Designing a nanobody against an actinomycete ester cyclase

The target is an ester cyclase from Actinomycetes: MTEDTDAMLRRLERAWNDQDIETIAGLFTDDCVYEDFAEGAYVTAPDGVREFAAAVYATMPDFSLTLRRIGTGPTHGVSEWTITATWRGEFEGVDRTGTRVEFSGLSMYEFADGRIKRNSDCWDYTVLAKQMRVLPERLREVL

The starting nanobody, numbered sequentially along its chain: QVQLQESGGGLVQAGGSLRLSCAASGNTKSFYFMGWYRQAPGKEREFVAAIFWNGNAVYADSVKGRFTISRDNAKNTVYLQMNSLKPEDTAVYYCASGSRRYWGQGTQVTVSS

Predicted complex (target, then binder):
Amino acid sequence: MTEDTDAMLRRLERAWNDQDIETIAGLFTDDCVYEDFAEGAYVTAPDGVREFAAAVYATMPDFSLTLRRIGTGPTHGVSEWTITATWRGEFEGVDRTGTRVEFSGLSMYEFADGRIKRNSDCWDYTVLAKQMRVLPERLREVL
Amino acid sequence: QVQLQESGGGLVQAGGSLRLSCAASGNTKSFYFMGWYRQAPGKEREFVAAIFWNGNAVYADSVKGRFTISRDNAKNTVYLQMNSLKPEDTAVYYCASGSRRYWGQGTQVTVSS
Repeated sequence: MTEDTDAMLRRLERAWNDQDIETIAGLFTDDCVYEDFAEGAYVTAPDGVREFAAAVYATMPDFSLTLRRIGTGPTHGVSEWTITATWRGEFEGVDRTGTRVEFSGLSMYEFADGRIKRNSDCWDYTVLAKQMRVLPERLREVL
Repeated sequence: QVQLQESGGGLVQAGGSLRLSCAASGNTKSFYFMGWYRQAPGKEREFVAAIFWNGNAVYADSVKGRFTISRDNAKNTVYLQMNSLKPEDTAVYYCASGSRRYWGQGTQVTVSS
């Protein structure tokens, strides 16, 4: 039960670090939701998870994920994580290729049928924006 | 399912410009980003550019500064503006989803010297 859900999150961590998009997607239910509150991302179904993961690797080809702590029960779980990478491409419309990034956050999970039904990422976008030396457009619009 | 259709290819002299379009139809809500790839005769297919739902782009080093990718979300269409074209840009250009599970049929770009 808890061991199974803990193991599921450890399999997810390993699949992310291996860039194994098919294993990542296979850990999700057919009706899953994947969302990231900081980026405003919202995708559905394993196909959407595949597209999201591909986007992560396109911008962070050396992506590394560490689940520092996890806590799971039969229906829900949380993780505390750190991501490190070297950025590729634009950030907020400015090319920041080669910028080293490190940021941490929390994720909430909902489990169903031995898989992940919902994955919600929450992190502080301004931590990344400071490393990128870019003032996000959404903040400029409120000034 | 998703269908991708490229258009805008053709013959152009070196130094000229072309604009490619990729129209997406079907269940496109799962698309987080879209990209362009190209394949020259006798070479492997290579990445050209990609654009994300938020407008950020990634470019191959060989096209930075000459090519611009953009998107029109209302039309589900991605564009590749190709300026300062060189003979080595000659290739079939393919539109693809970010995961590369969905591909268009390709459009030929030929740059003459």

All structures and outcomes here are computed predictions, and none is a laboratory measurement.

The first trial applies Phe31→Pro + Gly55→Leu + Arg101→Ile to the starting design, our initial baseline, and is predicted to be detrimental to binding. In the baseline, Phe31 in CDR1 rests against the target's Glu51, and Gly55 in CDR2 only grazes Glu90. Arg101 in CDR3 forms salt bridges with the target's Glu22 and Asp47, which isoleucine cannot do. The variant has no reliable modelled pose, and the loss cannot be traced to one substitution.

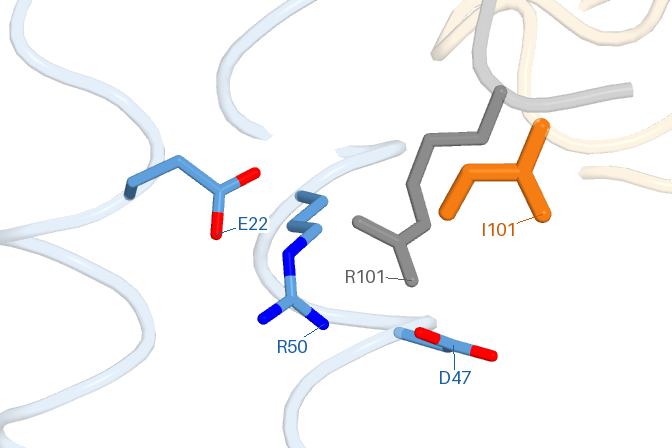
Arg101→Ile near the target's Glu22, Asp47 and Arg50, with the old side chain in gray, the new one in orange and target residues in blue. The close-ups each come from a single predicted structure, whose polar contacts are dashed; the text counts only contacts that most of the models share.

With Tyr32→His + Ser99→Gln, the predicted complex weakens sharply. Tyr32 in CDR1 lies across the target's Ala41, Val43, Glu51, Phe52 and Ala55, a largely nonpolar patch between a strand and a helix. Ser99 in CDR3 hydrogen bonds to Glu51 through both backbone and side chain. Histidine may cover the patch poorly and glutamine may be too long, but the model finds no dependable pose to check.

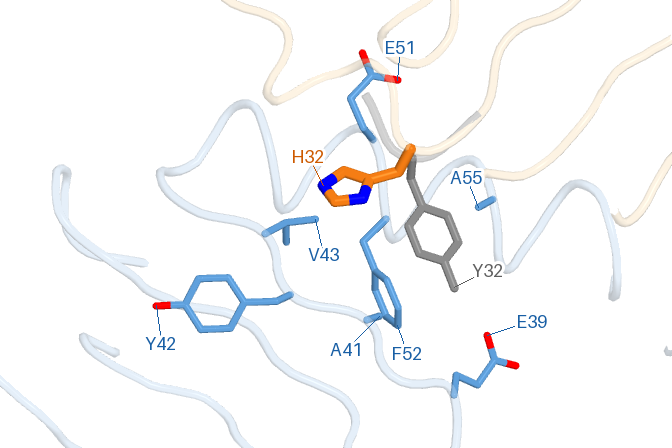
Tyr32→His laid onto the earlier design's pose, with the target's Ala41, Val43, Glu51, Phe52 and Ala55.

The next trial examines Tyr32→Asn + Tyr102→Glu. Predicted binding is diminished, again without a trustworthy pose. Asparagine offers no ring to the nonpolar patch. Tyr102 in CDR3 hydrogen bonds to the target's Asp47, so glutamate would replace a partner with a like charge. Either could account for the result.

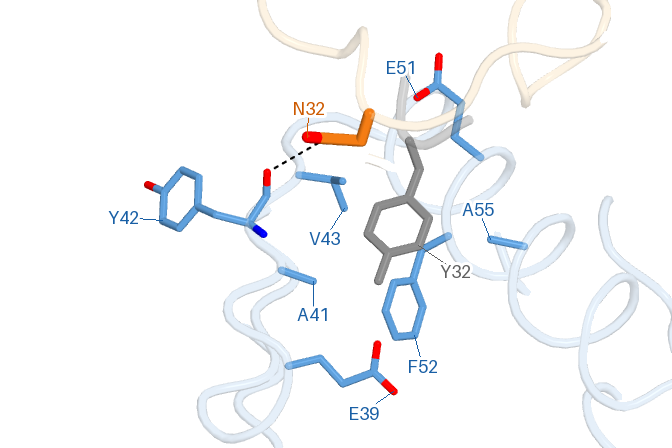
Tyr32→Asn, with target residues including Ala41, Val43, Glu51, Phe52 and Ala55.

Applied to the same baseline, Phe33→Leu + Ser99→Lys + Tyr102→Asn is predicted to be highly detrimental. Phe33 in CDR1 covers Ala54, Ala55 and Ala58 on the target's helix. The trial shrinks that cover, disturbs the hydrogen bond to Asp47 and may bring lysine close to the positive charge of the target's Arg50. The variant's placement is too uncertain to separate these effects.

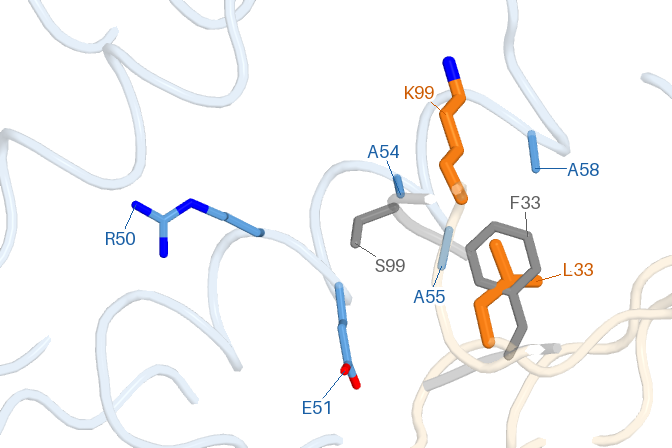
Phe33→Leu and Ser99→Lys, with the target's Arg50, Glu51, Ala54, Ala55 and Ala58.

With Lys29→Asp + Ala57→Lys + Arg101→Thr, the predicted complex strengthens, and this becomes the baseline. Position 29 in CDR1 has no stable contact before or after. Lys57 in CDR2 keeps the backbone hydrogen bonds to the target's loop residue Glu90 and adds packing and a salt bridge with it. Thr101 gives up both of arginine's salt bridges but also removes a like charge beside the target's Arg50. The new salt bridge may help, though it is not tested alone.

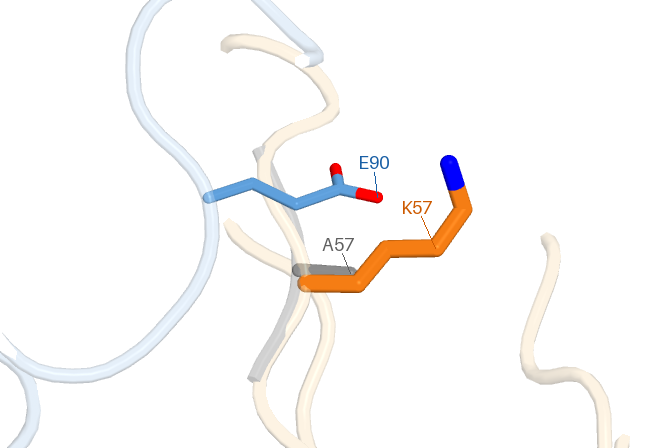
Ala57→Lys beside the target's Glu90.

Now consider Phe52→Ile + Thr101→Arg. Predicted binding is enhanced, and both substitutions carry forward. In CDR2, Phe52 touches the target's Ala55, Ala58 and Thr59, whereas isoleucine touches only Ala55. The returning Arg101 restores its salt bridges with Glu22 and Asp47, despite the nearby Arg50. Those charge pairs are a plausible source of the gain, but the smaller residue at 52 could also contribute.

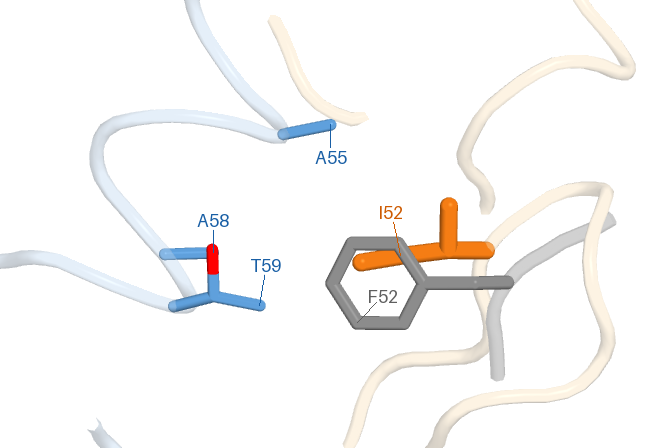
Phe52→Ile, with the target's Ala55, Ala58 and Thr59.

On its own, Trp53→Arg is predicted to be beneficial, and it joins the baseline. This CDR2 tryptophan lies against the target's Glu39, Gly40 and Ala41. Arginine trades that packing for a hydrogen bond to the backbone of Tyr42, in a target strand. The binder's Tyr32 also gains a hydrogen bond to Glu39, and its Val58 now touches the target's Ala58. A long, flexible hydrogen bond donor seems to suit this spot better than a bulky ring.

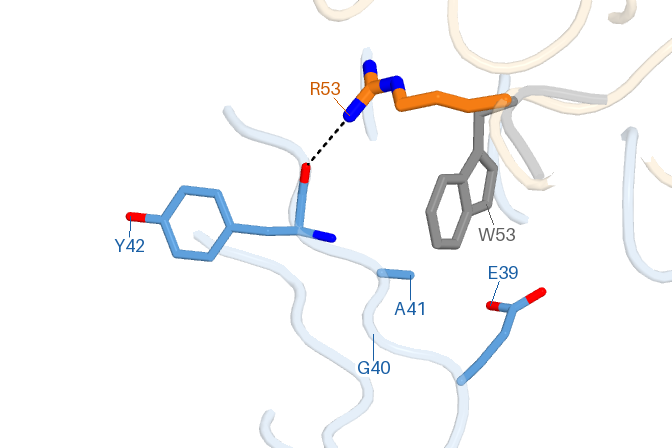
Trp53→Arg, with the target's Glu39, Gly40, Ala41 and Tyr42.

Owing to Phe33→Ile + Lys57→Gly, the modelled complex strengthens, giving a new baseline. Ile33 keeps the target's Ala54 and Ala55 and exchanges Ala58 for Glu51. Lys57 has by now lost its salt bridge, and glycine holds Glu90 through backbone hydrogen bonds alone. The binder's Asn56 gains packing on the target's Phe91 and a hydrogen bond to the backbone of Gly93, while a few contacts lapse, including the Tyr32 bond to Glu39. CDR2 may settle more closely against the target loop, but neither substitution can be credited separately.

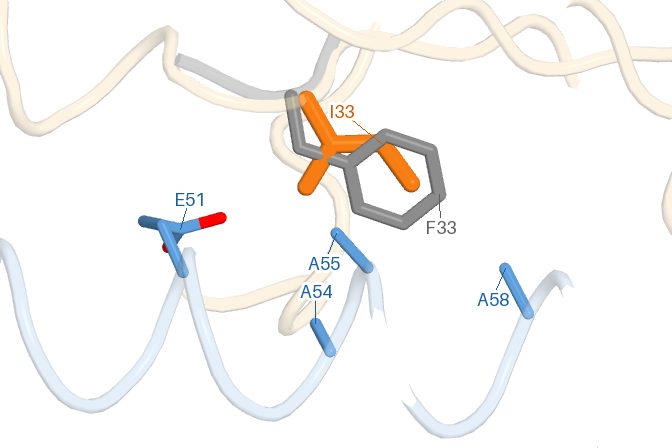
Phe33→Ile, with the target's Glu51, Ala54, Ala55 and Ala58.

The following trial tests Asp29→Trp + Tyr32→Leu + Ser97→Tyr. Predicted binding is greatly diminished. In the current baseline, Asp29 touches the target's Val43 and hydrogen bonds to Thr44; tryptophan replaces this with packing on Thr44, Asp47 and Gly48. Leu32 stays on the helix but no longer reaches Ala41 or Val43, while Tyr97 in CDR3 keeps serine's hydrogen bond to Glu51. The binder's Ser30 and Arg53 lose their bonds to Asp47 and Tyr42. Together, the changes appear to loosen the hold on the strand.

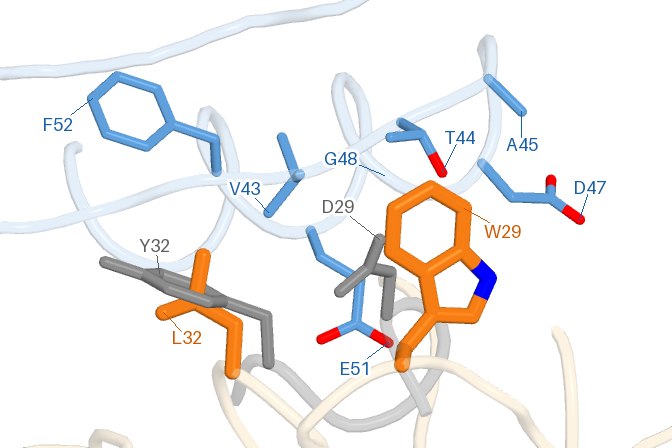
Tyr32→Leu and Asp29→Trp, with target residues including Val43, Thr44, Asp47, Gly48, Glu51 and Phe52.

Applied alone, Ser99→Arg is predicted to be highly detrimental. Arginine gains a salt bridge with the target's Glu22, but it sits against the like-charged Arg50 and loses both of serine's hydrogen bonds to Glu51. The binder's Ser97 also lets go of Glu51, and Ser30 and Asn56 each lose a hydrogen bond. A new backbone bond from Ile33 to Glu51 does not compensate. As with glutamine and lysine earlier, a long side chain seems a poor fit here.

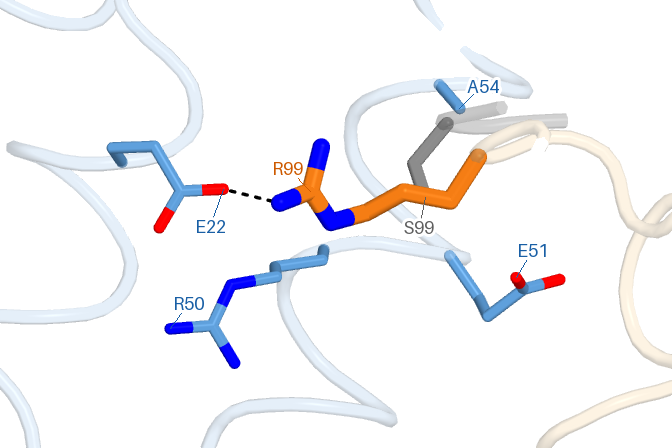
Ser99→Arg, with the target's Glu22, Arg50, Glu51 and Ala54.

With Val58→Ala + Arg101→Lys, the predicted complex weakens. Val58 in CDR2 spans the target's helical Ala58 and loop residue Arg88, whereas alanine merely brushes Gly89. Lys101 keeps the salt bridge with Asp47 but loses the one with Glu22. Both positions give something up, so this trial alone cannot say which matters.

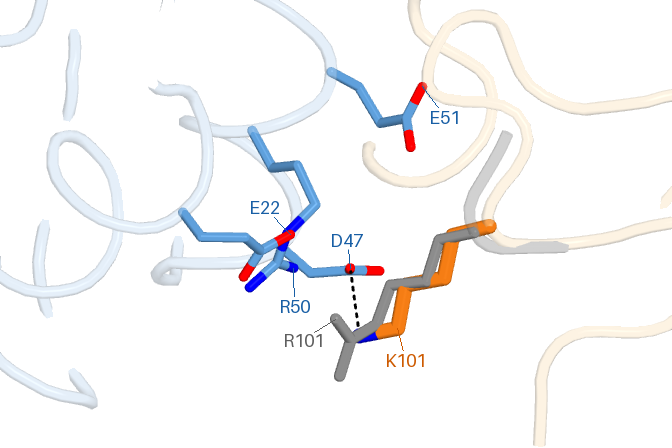
Arg101→Lys, with the target's Glu22, Asp47, Arg50 and Glu51.

Here Gly98→Lys is examined. Predicted binding is greatly diminished. This CDR3 glycine hydrogen bonds to the target's Glu51 through its backbone. Lysine forms no salt bridge with that glutamate and lies against Ala54 instead. The backbone bond disappears, along with the bond from the binder's Ser97, suggesting that the long side chain displaces the loop from Glu51.

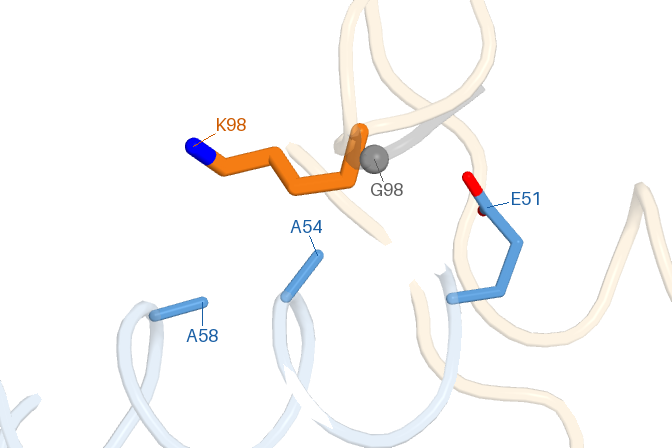
Gly98→Lys, with the target's Glu51, Ala54 and Ala58.

Applied by itself, Arg101→Lys is predicted to be roughly neutral, and the baseline keeps arginine. As before, lysine pairs with the target's Asp47 but not Glu22, and the binder's Ser99 picks up contact with Arg50. The second salt bridge therefore looks dispensable, which points to Val58→Ala as the likely cause of the loss when the two were combined.

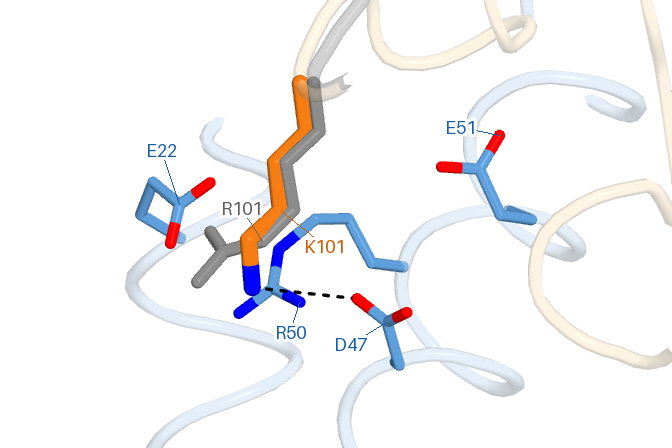
Arg101→Lys alone, with the target's Glu22, Asp47, Arg50 and Glu51.

Owing to Ile33→Phe + Arg53→His, the modelled complex weakens. Phe33 keeps isoleucine's contacts and adds the target's Ala58, but the binder's Val58 loses its own contact there. His53 makes no lasting contact, so the hydrogen bond to the Tyr42 backbone is gone, as is the bond from the binder's Ser30 to Asp47. Histidine is probably too short to do arginine's job, although phenylalanine may share responsibility.

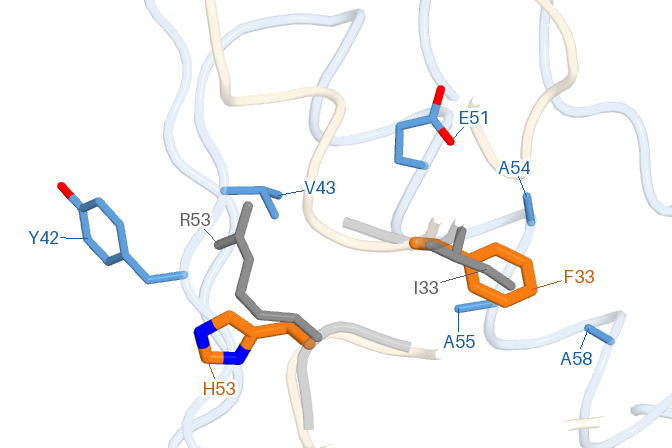
Ile33→Phe and Arg53→His, with the target's Tyr42, Val43, Glu51, Ala54, Ala55 and Ala58.

This trial examines Val58→Tyr. Predicted binding is diminished, and valine stays. Tyrosine touches the same target residues, Ala58 and Arg88, so the contacts do not explain the result. Taken with the alanine variant, it suggests that a medium-sized side chain fits this gap best.

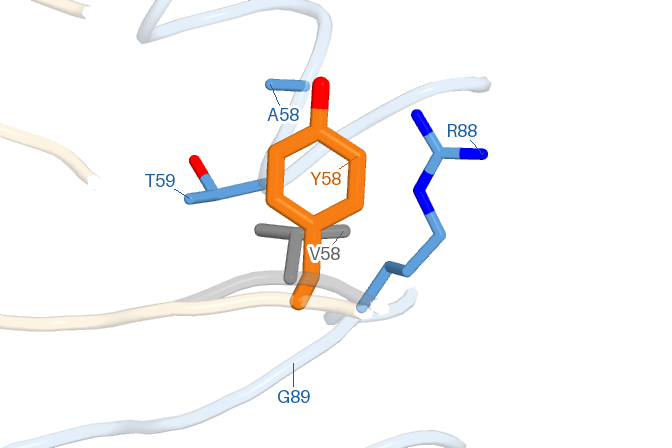
Val58→Tyr, with the target's Ala58, Thr59, Arg88 and Gly89.

The best design overall is the baseline reached with Phe33→Ile + Lys57→Gly. It differs from the start by Lys29→Asp + Phe33→Ile + Phe52→Ile + Trp53→Arg + Ala57→Gly, and is predicted to bind far better, with a confidently modelled interface.

Its sequence is: QVQLQESGGGLVQAGGSLRLSCAASGNTDSFYIMGWYRQAPGKEREFVAAIIRNGNGVYADSVKGRFTISRDNAKNTVYLQMNSLKPEDTAVYYCASGSRRYWGQGTQVTVSS

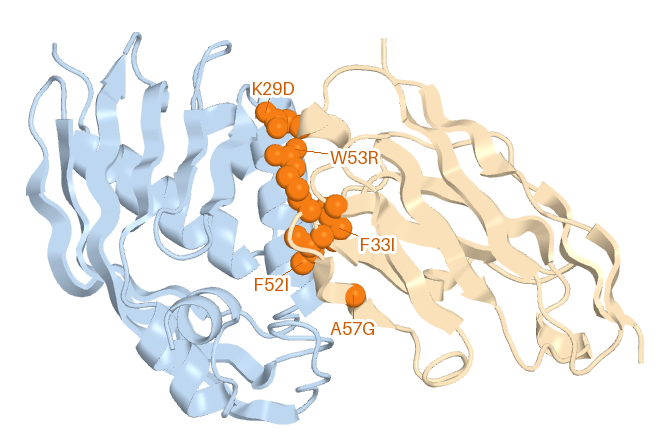
The whole final complex, with the target in pale blue, the binder in pale orange and side chains that differ from the start as orange spheres.

The predictions favor a binder that surrounds the target's helical Glu51 with hydrogen bonds from small residues: Ser97, Gly98 and Ser99. Beside them, they favor a positive residue at binder position 101, arginine or lysine, to pair with the target's Asp47, which also accepts hydrogen bonds from Ser30 and Tyr102. Nonpolar cover comes from the binder's Tyr32, spanning strand and helix, and from Ile33 and Ile52 around the target's Ala55. Every variant that replaces Tyr32 is predicted to bind worse, though each carries other changes too.

Around that core, the predictions favor polar contacts with the target's strand, from Arg53 to the Tyr42 backbone and from Asp29 to Thr44. The target loop from Arg88 to Asp95 is held by the binder's Asn56, the backbone of Gly57, a medium-sized Val58 and a salt bridge from framework Lys64. They argue against long, positive side chains at binder positions 98 and 99, against alanine or tyrosine at 58, and against trading the hydrogen bonds around Glu51 for extra bulk or a new charge pair.